Researcher: The target is an HNH endonuclease from Bacillus, with this sequence: MEMNKKKHPLYQTWKNMRDRCYCKTNGNYKYYGAKGVTVDERWHDFDNFVYDIDNRMLNGHLLYNPDYHLDKDLKCGKIYSLENCVVLLQKENWEMAYRKQQKQIVAMNENVEIMFQSISEAGRNLSIPRNTIQYYLKNGKRHPTGYQFKYCC

The starting design is a 67-residue minibinder: MKEMYRSLSPREKKIAPEALRNFLRYQGFTGDVSKMTPEELVAFLRARGFSDSAIEYLKAAHEVLFQ

Predicted structure:
Amino acid sequence: MEMNKKKHPLYQTWKNMRDRCYCKTNGNYKYYGAKGVTVDERWHDFDNFVYDIDNRMLNGHLLYNPDYHLDKDLKCGKIYSLENCVVLLQKENWEMAYRKQQKQIVAMNENVEIMFQSISEAGRNLSIPRNTIQYYLKNGKRHPTGYQFKYCC
Amino acid sequence: MKEMYRSLSPREKKIAPEALRNFLRYQGFTGDVSKMTPEELVAFLRARGFSDSAIEYLKAAHEVLFQ
């Protein structure tokens, strides 16, 4: 049976995603669209979005409960897309900024780019004290080993 | 497949069954989701054109959430 898309359980998730990227009067635009966050072209079509959630996204069915949301930030994405998004519980249980700060950084030099799930992991793998990595994350300067550090998002 | 669901937080364990129920009910299932057999679930989803990978994932999710 064909349904009006506004009644589809995923419609509000899809509309909110588009509004924060493209609607300048949306209260979250300054955190998303104004910073260059966009929606993948395929997902401008609601039916394509629903197909990808239902058939191609790991745990996509969880979005049929309003406590789950679509997240692009865990993968440091600038584009809402099948590749960049995961389904997570509503962030009322944790702060988005805390999650990003505690989870993922990149160590890079002219030859390699290495992602770590935390500052502690980077410290263990690179044999650099975590306080030192934190210092270079803040100042943006190159560590004596040649690495620069950035948060993924 | 099943490992992701086994590591769910206590809150996720309360919510994930309802999400799967809502999904299946939206697809048209009218019975008791907790009592669906794997064979019933597969047949239901194939009749609605879901991919084989989605069916395998949803079968594993149902097993973990309603065992």

Modeller: All structures and outcomes here come from comparing computed predictions, not from measurements.

Researcher: What does E18L, in the binder's second helix, do?

Modeller: Predicted binding is much weaker. E18 only grazes the target's N65, and with leucine the binder cannot be placed reliably. So faint a contact explains little, though a position at the rim may prefer a charged side chain that is comfortable in water.

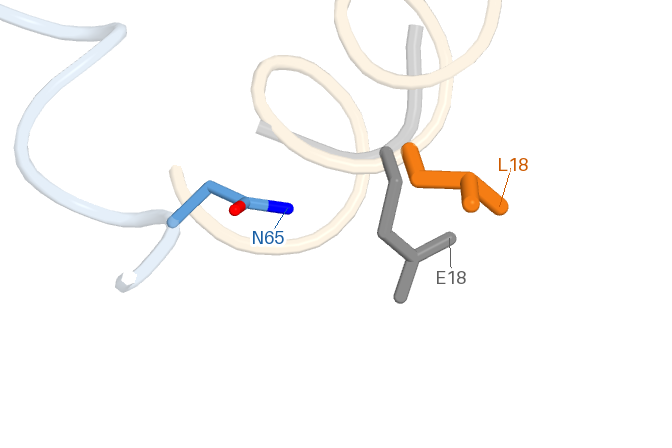
E18L overlaid on the earlier pose beside target N65, with the old side chain gray, the new one orange and the target blue. In every panel, a dashed line is a polar contact in that particular model; the text counts only contacts that most of the models share.

Researcher: What about Y5S/N22H, in the first and second helices?

Modeller: This mutant is far less likely to bind, by the model, and has no dependable docking position. In the starting design, Y5 brushes target H61, while N22 rests against target Y64 and hydrogen-bonds to its backbone. Histidine may fail to reproduce that bond, but either mutation could be responsible.

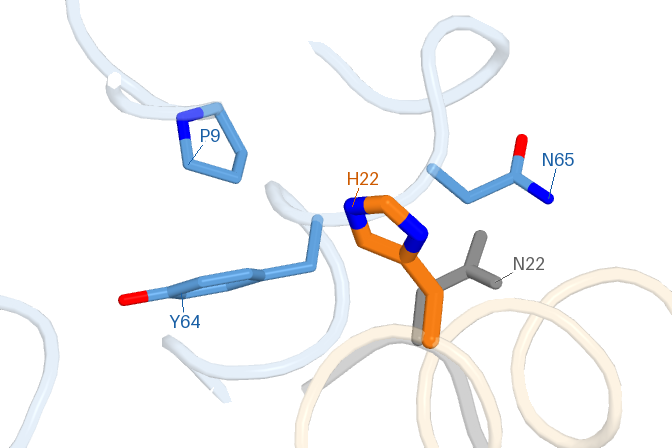
N22H overlaid on the earlier pose, with target P9, Y64 and N65.

Researcher: And Q27L, at the end of the second helix?

Modeller: It gives weaker predicted binding. Q27 lies just within reach of target D54 and Y64, and the mutant's placement is uncertain. Leucine may give up the polar amide without gaining useful packing in return.

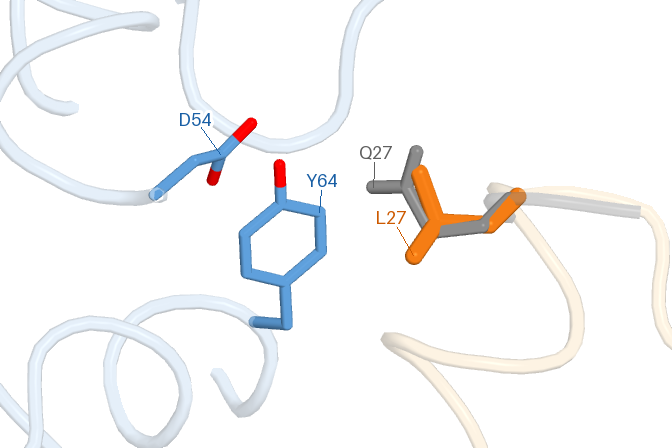
Q27L overlaid on the earlier pose, with target D54 and Y64.

Researcher: How does A16S, earlier in that helix, fare?

Modeller: Predicted binding is far weaker, with no clear bound arrangement. A16 lightly touches target L62 and Y68. Serine brings a hydroxyl toward these largely nonpolar side chains without adding carbon to pack against them, which may be costly. The starting design remains the template.

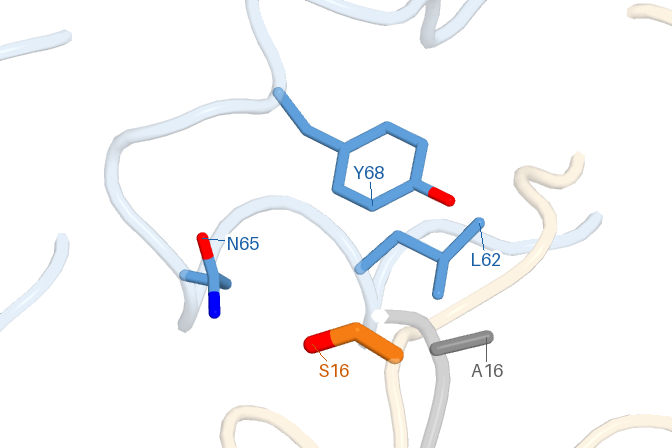
A16S overlaid on the earlier pose, with target L62, N65 and Y68.

Researcher: What happens with S53F, in the fourth helix?

Modeller: Predicted binding is stronger, and this becomes the template. Serine scarcely reaches target N55, whereas phenylalanine lies against target R56 and L58. The ring probably suits the leucine and the nonpolar stretch of the arginine. Elsewhere, binder Y57 gains a hydrogen bond to target N59, while binder N22 loses its hold on target Y64.

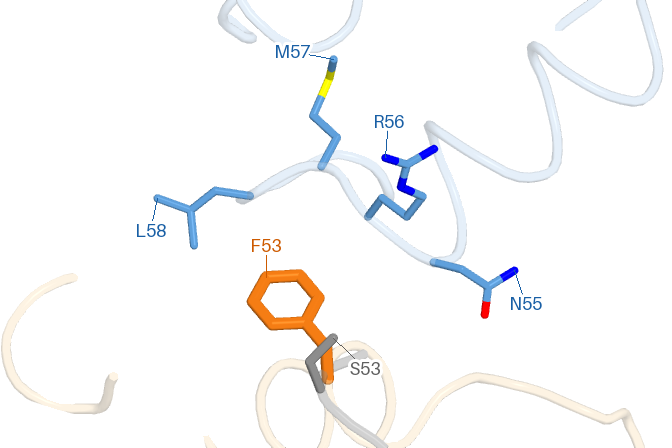
S53F with target N55, R56, M57 and L58.

Researcher: And Q27F on that template?

Modeller: By the model, it is more likely to bind, so F27 is carried forward. The glutamine's marginal contacts give way to packing against target Y64, although binder Y5 loses a hydrogen bond to target H61. Since leucine does not help here, the ring's reach or flat face seems to matter more than hydrophobicity alone.

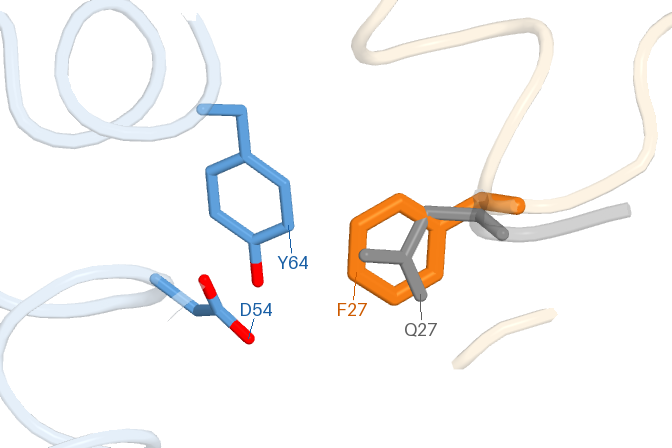
Q27F with target D54 and Y64.

Researcher: What does Y5F/F53S do?

Modeller: It makes predicted binding much weaker and leaves the pose unresolved. In the template, Y5 touches and hydrogen-bonds to target N59, and F53 covers target R56, M57 and L58. The mutant removes both the tyrosine's hydroxyl and the ring at 53. Undoing S53F probably contributes, but the share due to Y5F is unknown.

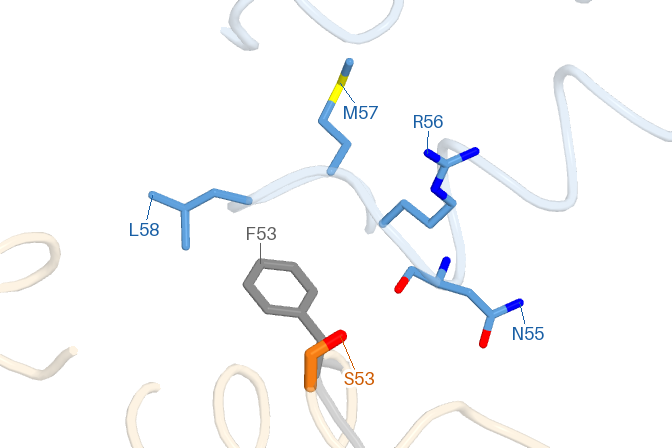
F53S overlaid on the earlier pose, with target N55, R56, M57 and L58.

Researcher: How about F50H/F53Y?

Modeller: Predicted binding is weaker. F50, in the loop before the fourth helix, leans on target D54, whereas histidine only skims D54 and N55. Y53 keeps target R56 but loses M57 and L58. Binder F27 picks up contact with target D54, yet the more polar rings seem to pack less well overall, and their effects cannot be separated.

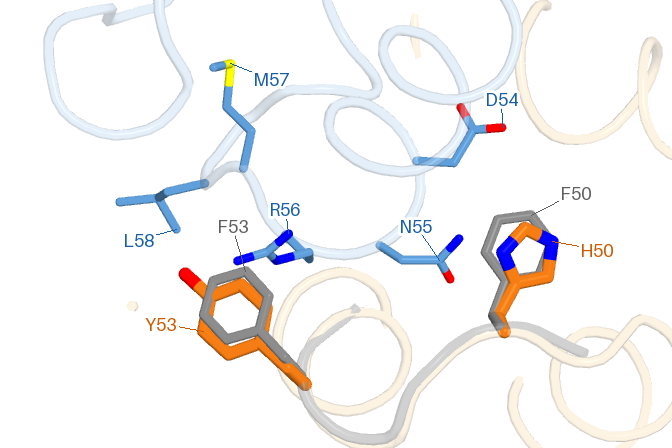
F50H/F53Y with target residues D54 through L58.

Researcher: What about Y26E, in the second helix?

Modeller: The model makes this mutant far less likely to bind. Y26 sits against target P9 and Y64, and no trustworthy pose emerges with glutamate. Those rings offer a nonpolar surface that plausibly suits an aromatic partner much better than a carboxylate.

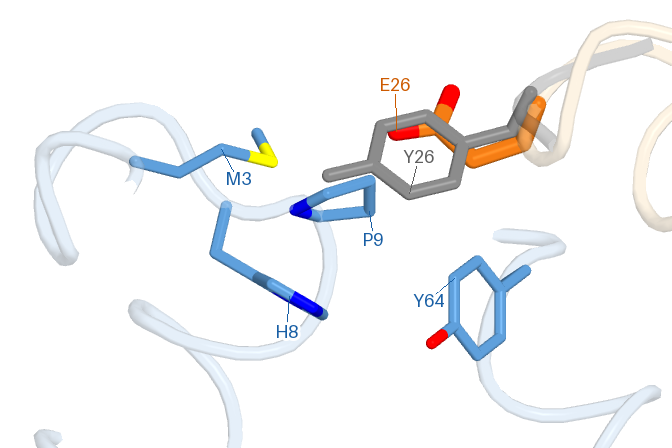
Y26E overlaid on the earlier pose, with target M3, H8, P9 and Y64.

Researcher: And F53L?

Modeller: Predicted binding comes out weaker. Where phenylalanine spans target R56, M57 and L58, leucine hardly meets N55 and R56. Binder Y57 also changes partners, gaining target M57 but losing its packing against N59 and H61 and a hydrogen bond to H61. Leucine is apparently too small, or the wrong shape, to replace the ring.

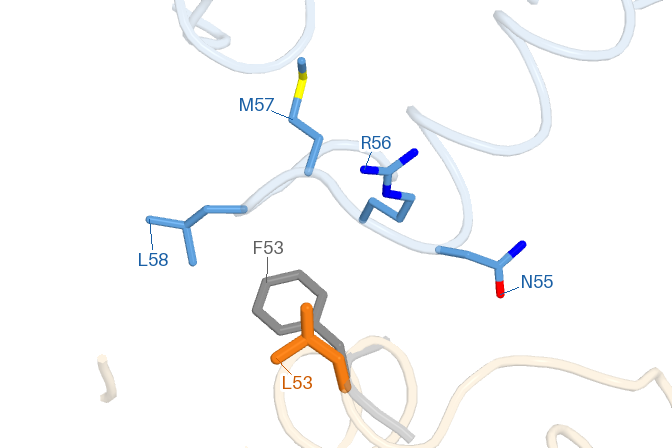
F53L with target N55, R56, M57 and L58.

Researcher: What does A54I do, one position along?

Modeller: It leaves the binder far less likely to bind, by the model. A54 fits against target N55, and the isoleucine mutant cannot be docked with confidence. A bulky, branched side chain may not fit where a methyl group does.

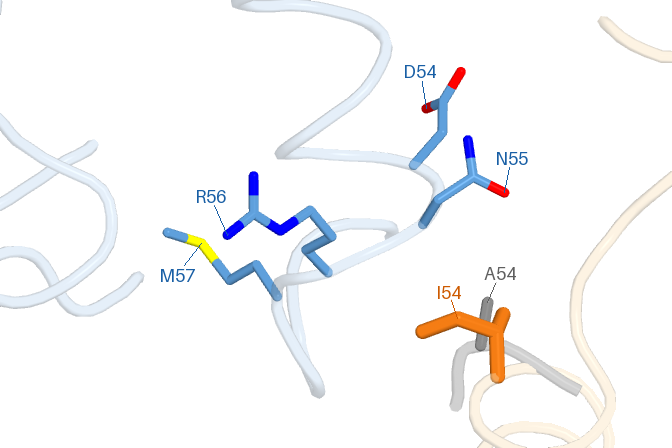
A54I with target D54, N55, R56 and M57.

Researcher: How does F53Y/Y57R, both in the fourth helix, compare?

Modeller: Its predicted binding is weaker than the template's. Y57 lies along target L58, N59 and H61, hydrogen-bonding to H61 and to the backbone of G60 and H61. Arginine retains only the L58 contact, and binder Y53 again holds only target R56. Both positions lose contacts, so neither can take the blame alone.

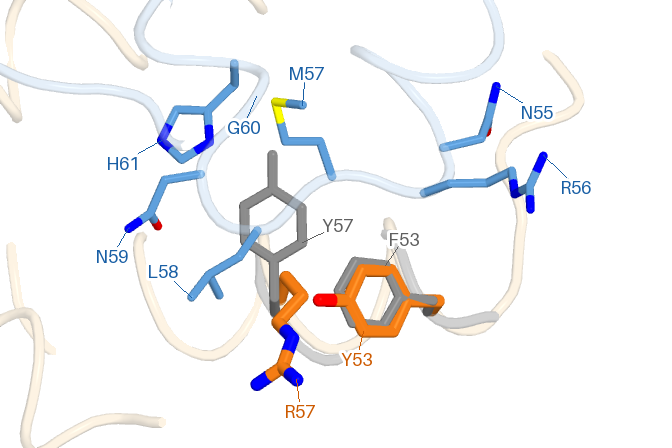
F53Y/Y57R with target residues N55 through H61.

Researcher: And A19H, in the middle of the second helix?

Modeller: That is less likely to bind, by the model. A19 nestles against target L62 and N65, and histidine keeps both while adding Y68. Binder R11 gains packing and a salt bridge with target E92, but binder Y5 loses its hydrogen bond to target N59. The larger residue may shift the binder unfavorably, though the contacts do not settle this.

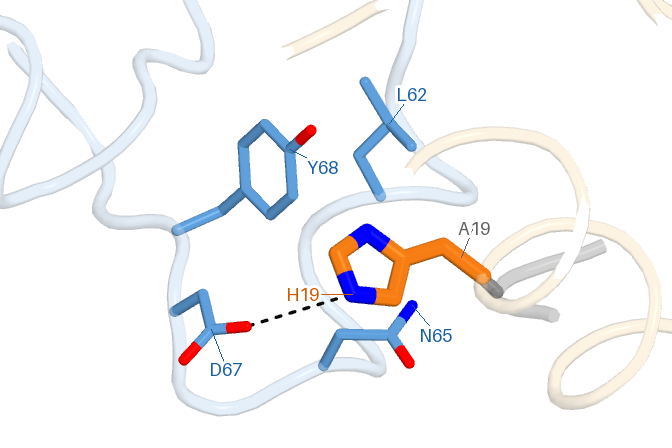
A19H with target L62, N65, D67 and Y68.

Researcher: What about P17R, in the same helix?

Modeller: Predicted binding is stronger, and R17 joins the template. Neither residue makes lasting contact with the target. Binder M4 even loses its packing against target L58, as do binder R11 and E12 against target L89, so the contacts do not explain the gain. Proline lacks a backbone amide hydrogen, and replacing it may steady the helix.

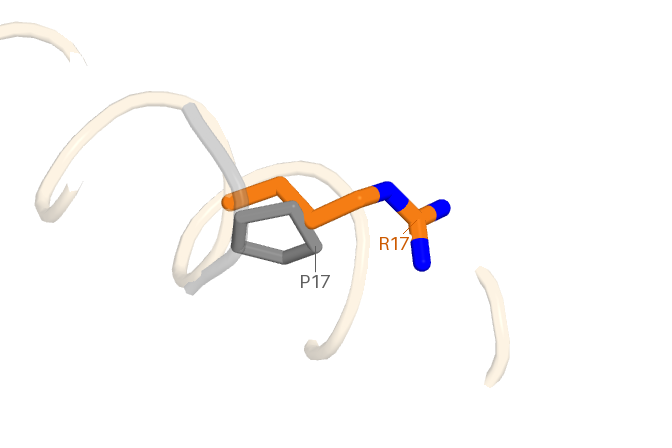
P17R, with no target residue near enough to be drawn.

Researcher: What happens with E18K next to it?

Modeller: The mutant is more likely to bind, by the model, and becomes the template. Lysine, like glutamate, only brushes target N65, so no new contact accounts for this. Unlike leucine, it keeps the position charged, and a positive charge may better suit a target surface that includes D67.

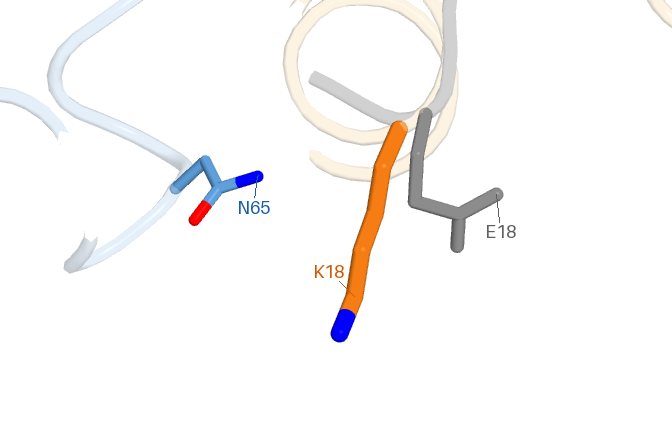
E18K with target N65.

Researcher: And N22T?

Modeller: It weakens predicted binding. Threonine still touches target Y64 but lacks the asparagine's hydrogen bond to that residue's backbone. Binder I15 also loses a backbone hydrogen bond to target N65, while binder A19 gains packing there. The asparagine amide probably has a reach that the shorter threonine cannot match.

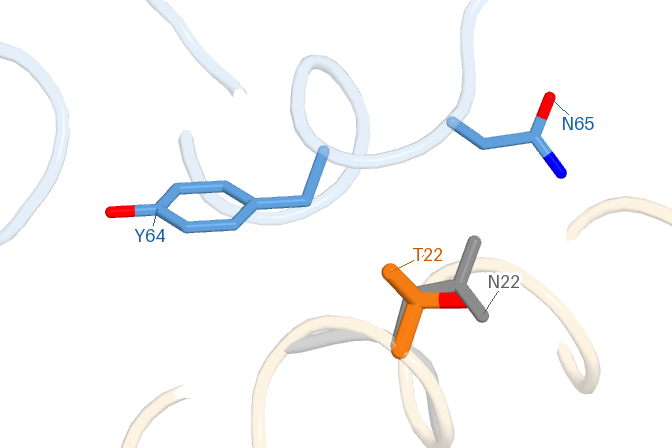
N22T with target Y64 and N65.

Researcher: How does A54H fare?

Modeller: Predicted binding is much weaker. In this template A54 just grazes target D54 and N55, whereas histidine presses against N55 and L58 and hydrogen-bonds to the N55 backbone. Binder Y26 gains a hydrogen bond to target H8, and binder A19 meets target N65. However, binder Y5 trades target N59 for H61, and binder F27 comes off target Y64. Together with A54I, this suggests that bulk at 54 disturbs the wider fit even when it adds local contacts.

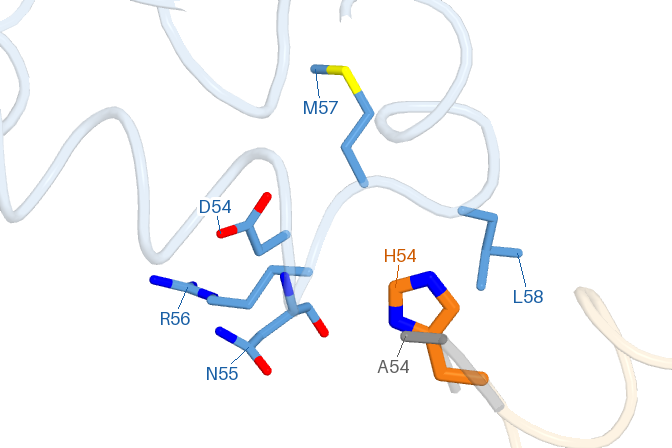
A54H with target residues D54 through L58.

Researcher: What about E12V, near the start of the second helix?

Modeller: By the model, it is far less likely to bind. E12 sits near the like charge of target E92. Valine removes that pairing and contacts target L89, while binder A19 gains packing against target N65. These changes look favorable and do not explain the result. Valine's lower tendency to form helices is one possible cause.

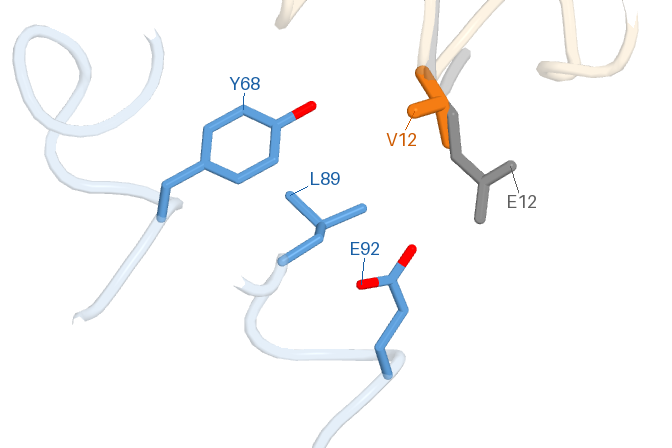
E12V with target Y68, L89 and E92.

Researcher: And A16T/Y57N?

Modeller: Predicted binding is stronger, and both mutations are kept. Where alanine barely reaches target L62 and Y68, threonine packs against both and hydrogen-bonds to Y68. Its methyl group may supply what serine lacks. N57 gives up the tyrosine's broad contact with target L58 through H61, instead hydrogen-bonding to the side chain and backbone of target N59.

Elsewhere, binder Y5 gains a hydrogen bond to target H61 and packing against L62, and binder A19 meets target N65. Binder I15 and L20 lose contact with target Y68 and H61, respectively. Neither mutation appears alone, so the credit belongs to the pair.

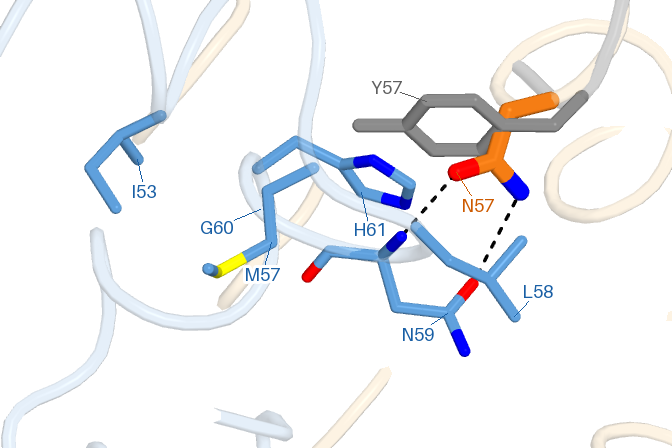
Y57N with target I53 and M57 through H61.

Researcher: Which design ranks highest overall?

Modeller: The one carrying A16T/P17R/E18K/Q27F/S53F/Y57N. Its predicted binding is far stronger than the starting design's, and its interface is modelled with confidence. Its sequence is: MKEMYRSLSPREKKITRKALRNFLRYFGFTGDVSKMTPEELVAFLRARGFSDFAIENLKAAHEVLFQ

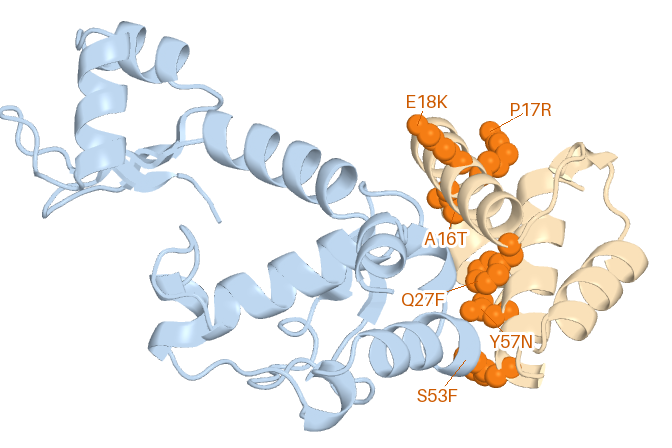
The final complex, with the target pale blue, the binder pale orange and side chains that differ from the start as orange spheres.

Researcher: What does this target want from a binder?

Modeller: The predictions favor aromatic packing in two areas. Binder F23, Y26 and F27 gather around target Y64, with Y26 also reaching target H8 and P9. Binder F53 covers target R56, M57 and L58, while binder F50 rests on target D54.

Well-placed polar groups accompany that packing. Binder N22 bonds to the backbone of target Y64, binder S51 to target N55, and binder Y5 to target N59 and H61. Binder T16 and N57, favored as a pair, bond to target Y68 and N59. At binder positions with little or no contact, the predictions prefer arginine to proline at 17 and lysine at 18.

They also favor keeping alanine at binder positions 19 and 54, especially 54. They disfavor leucine at 18, 27 or 53, valine at 12, serine at 16, threonine at 22 and glutamate at 26. Extra contacts alone do not ensure stronger predicted binding, so each side chain is best judged by how the whole interface fits around it.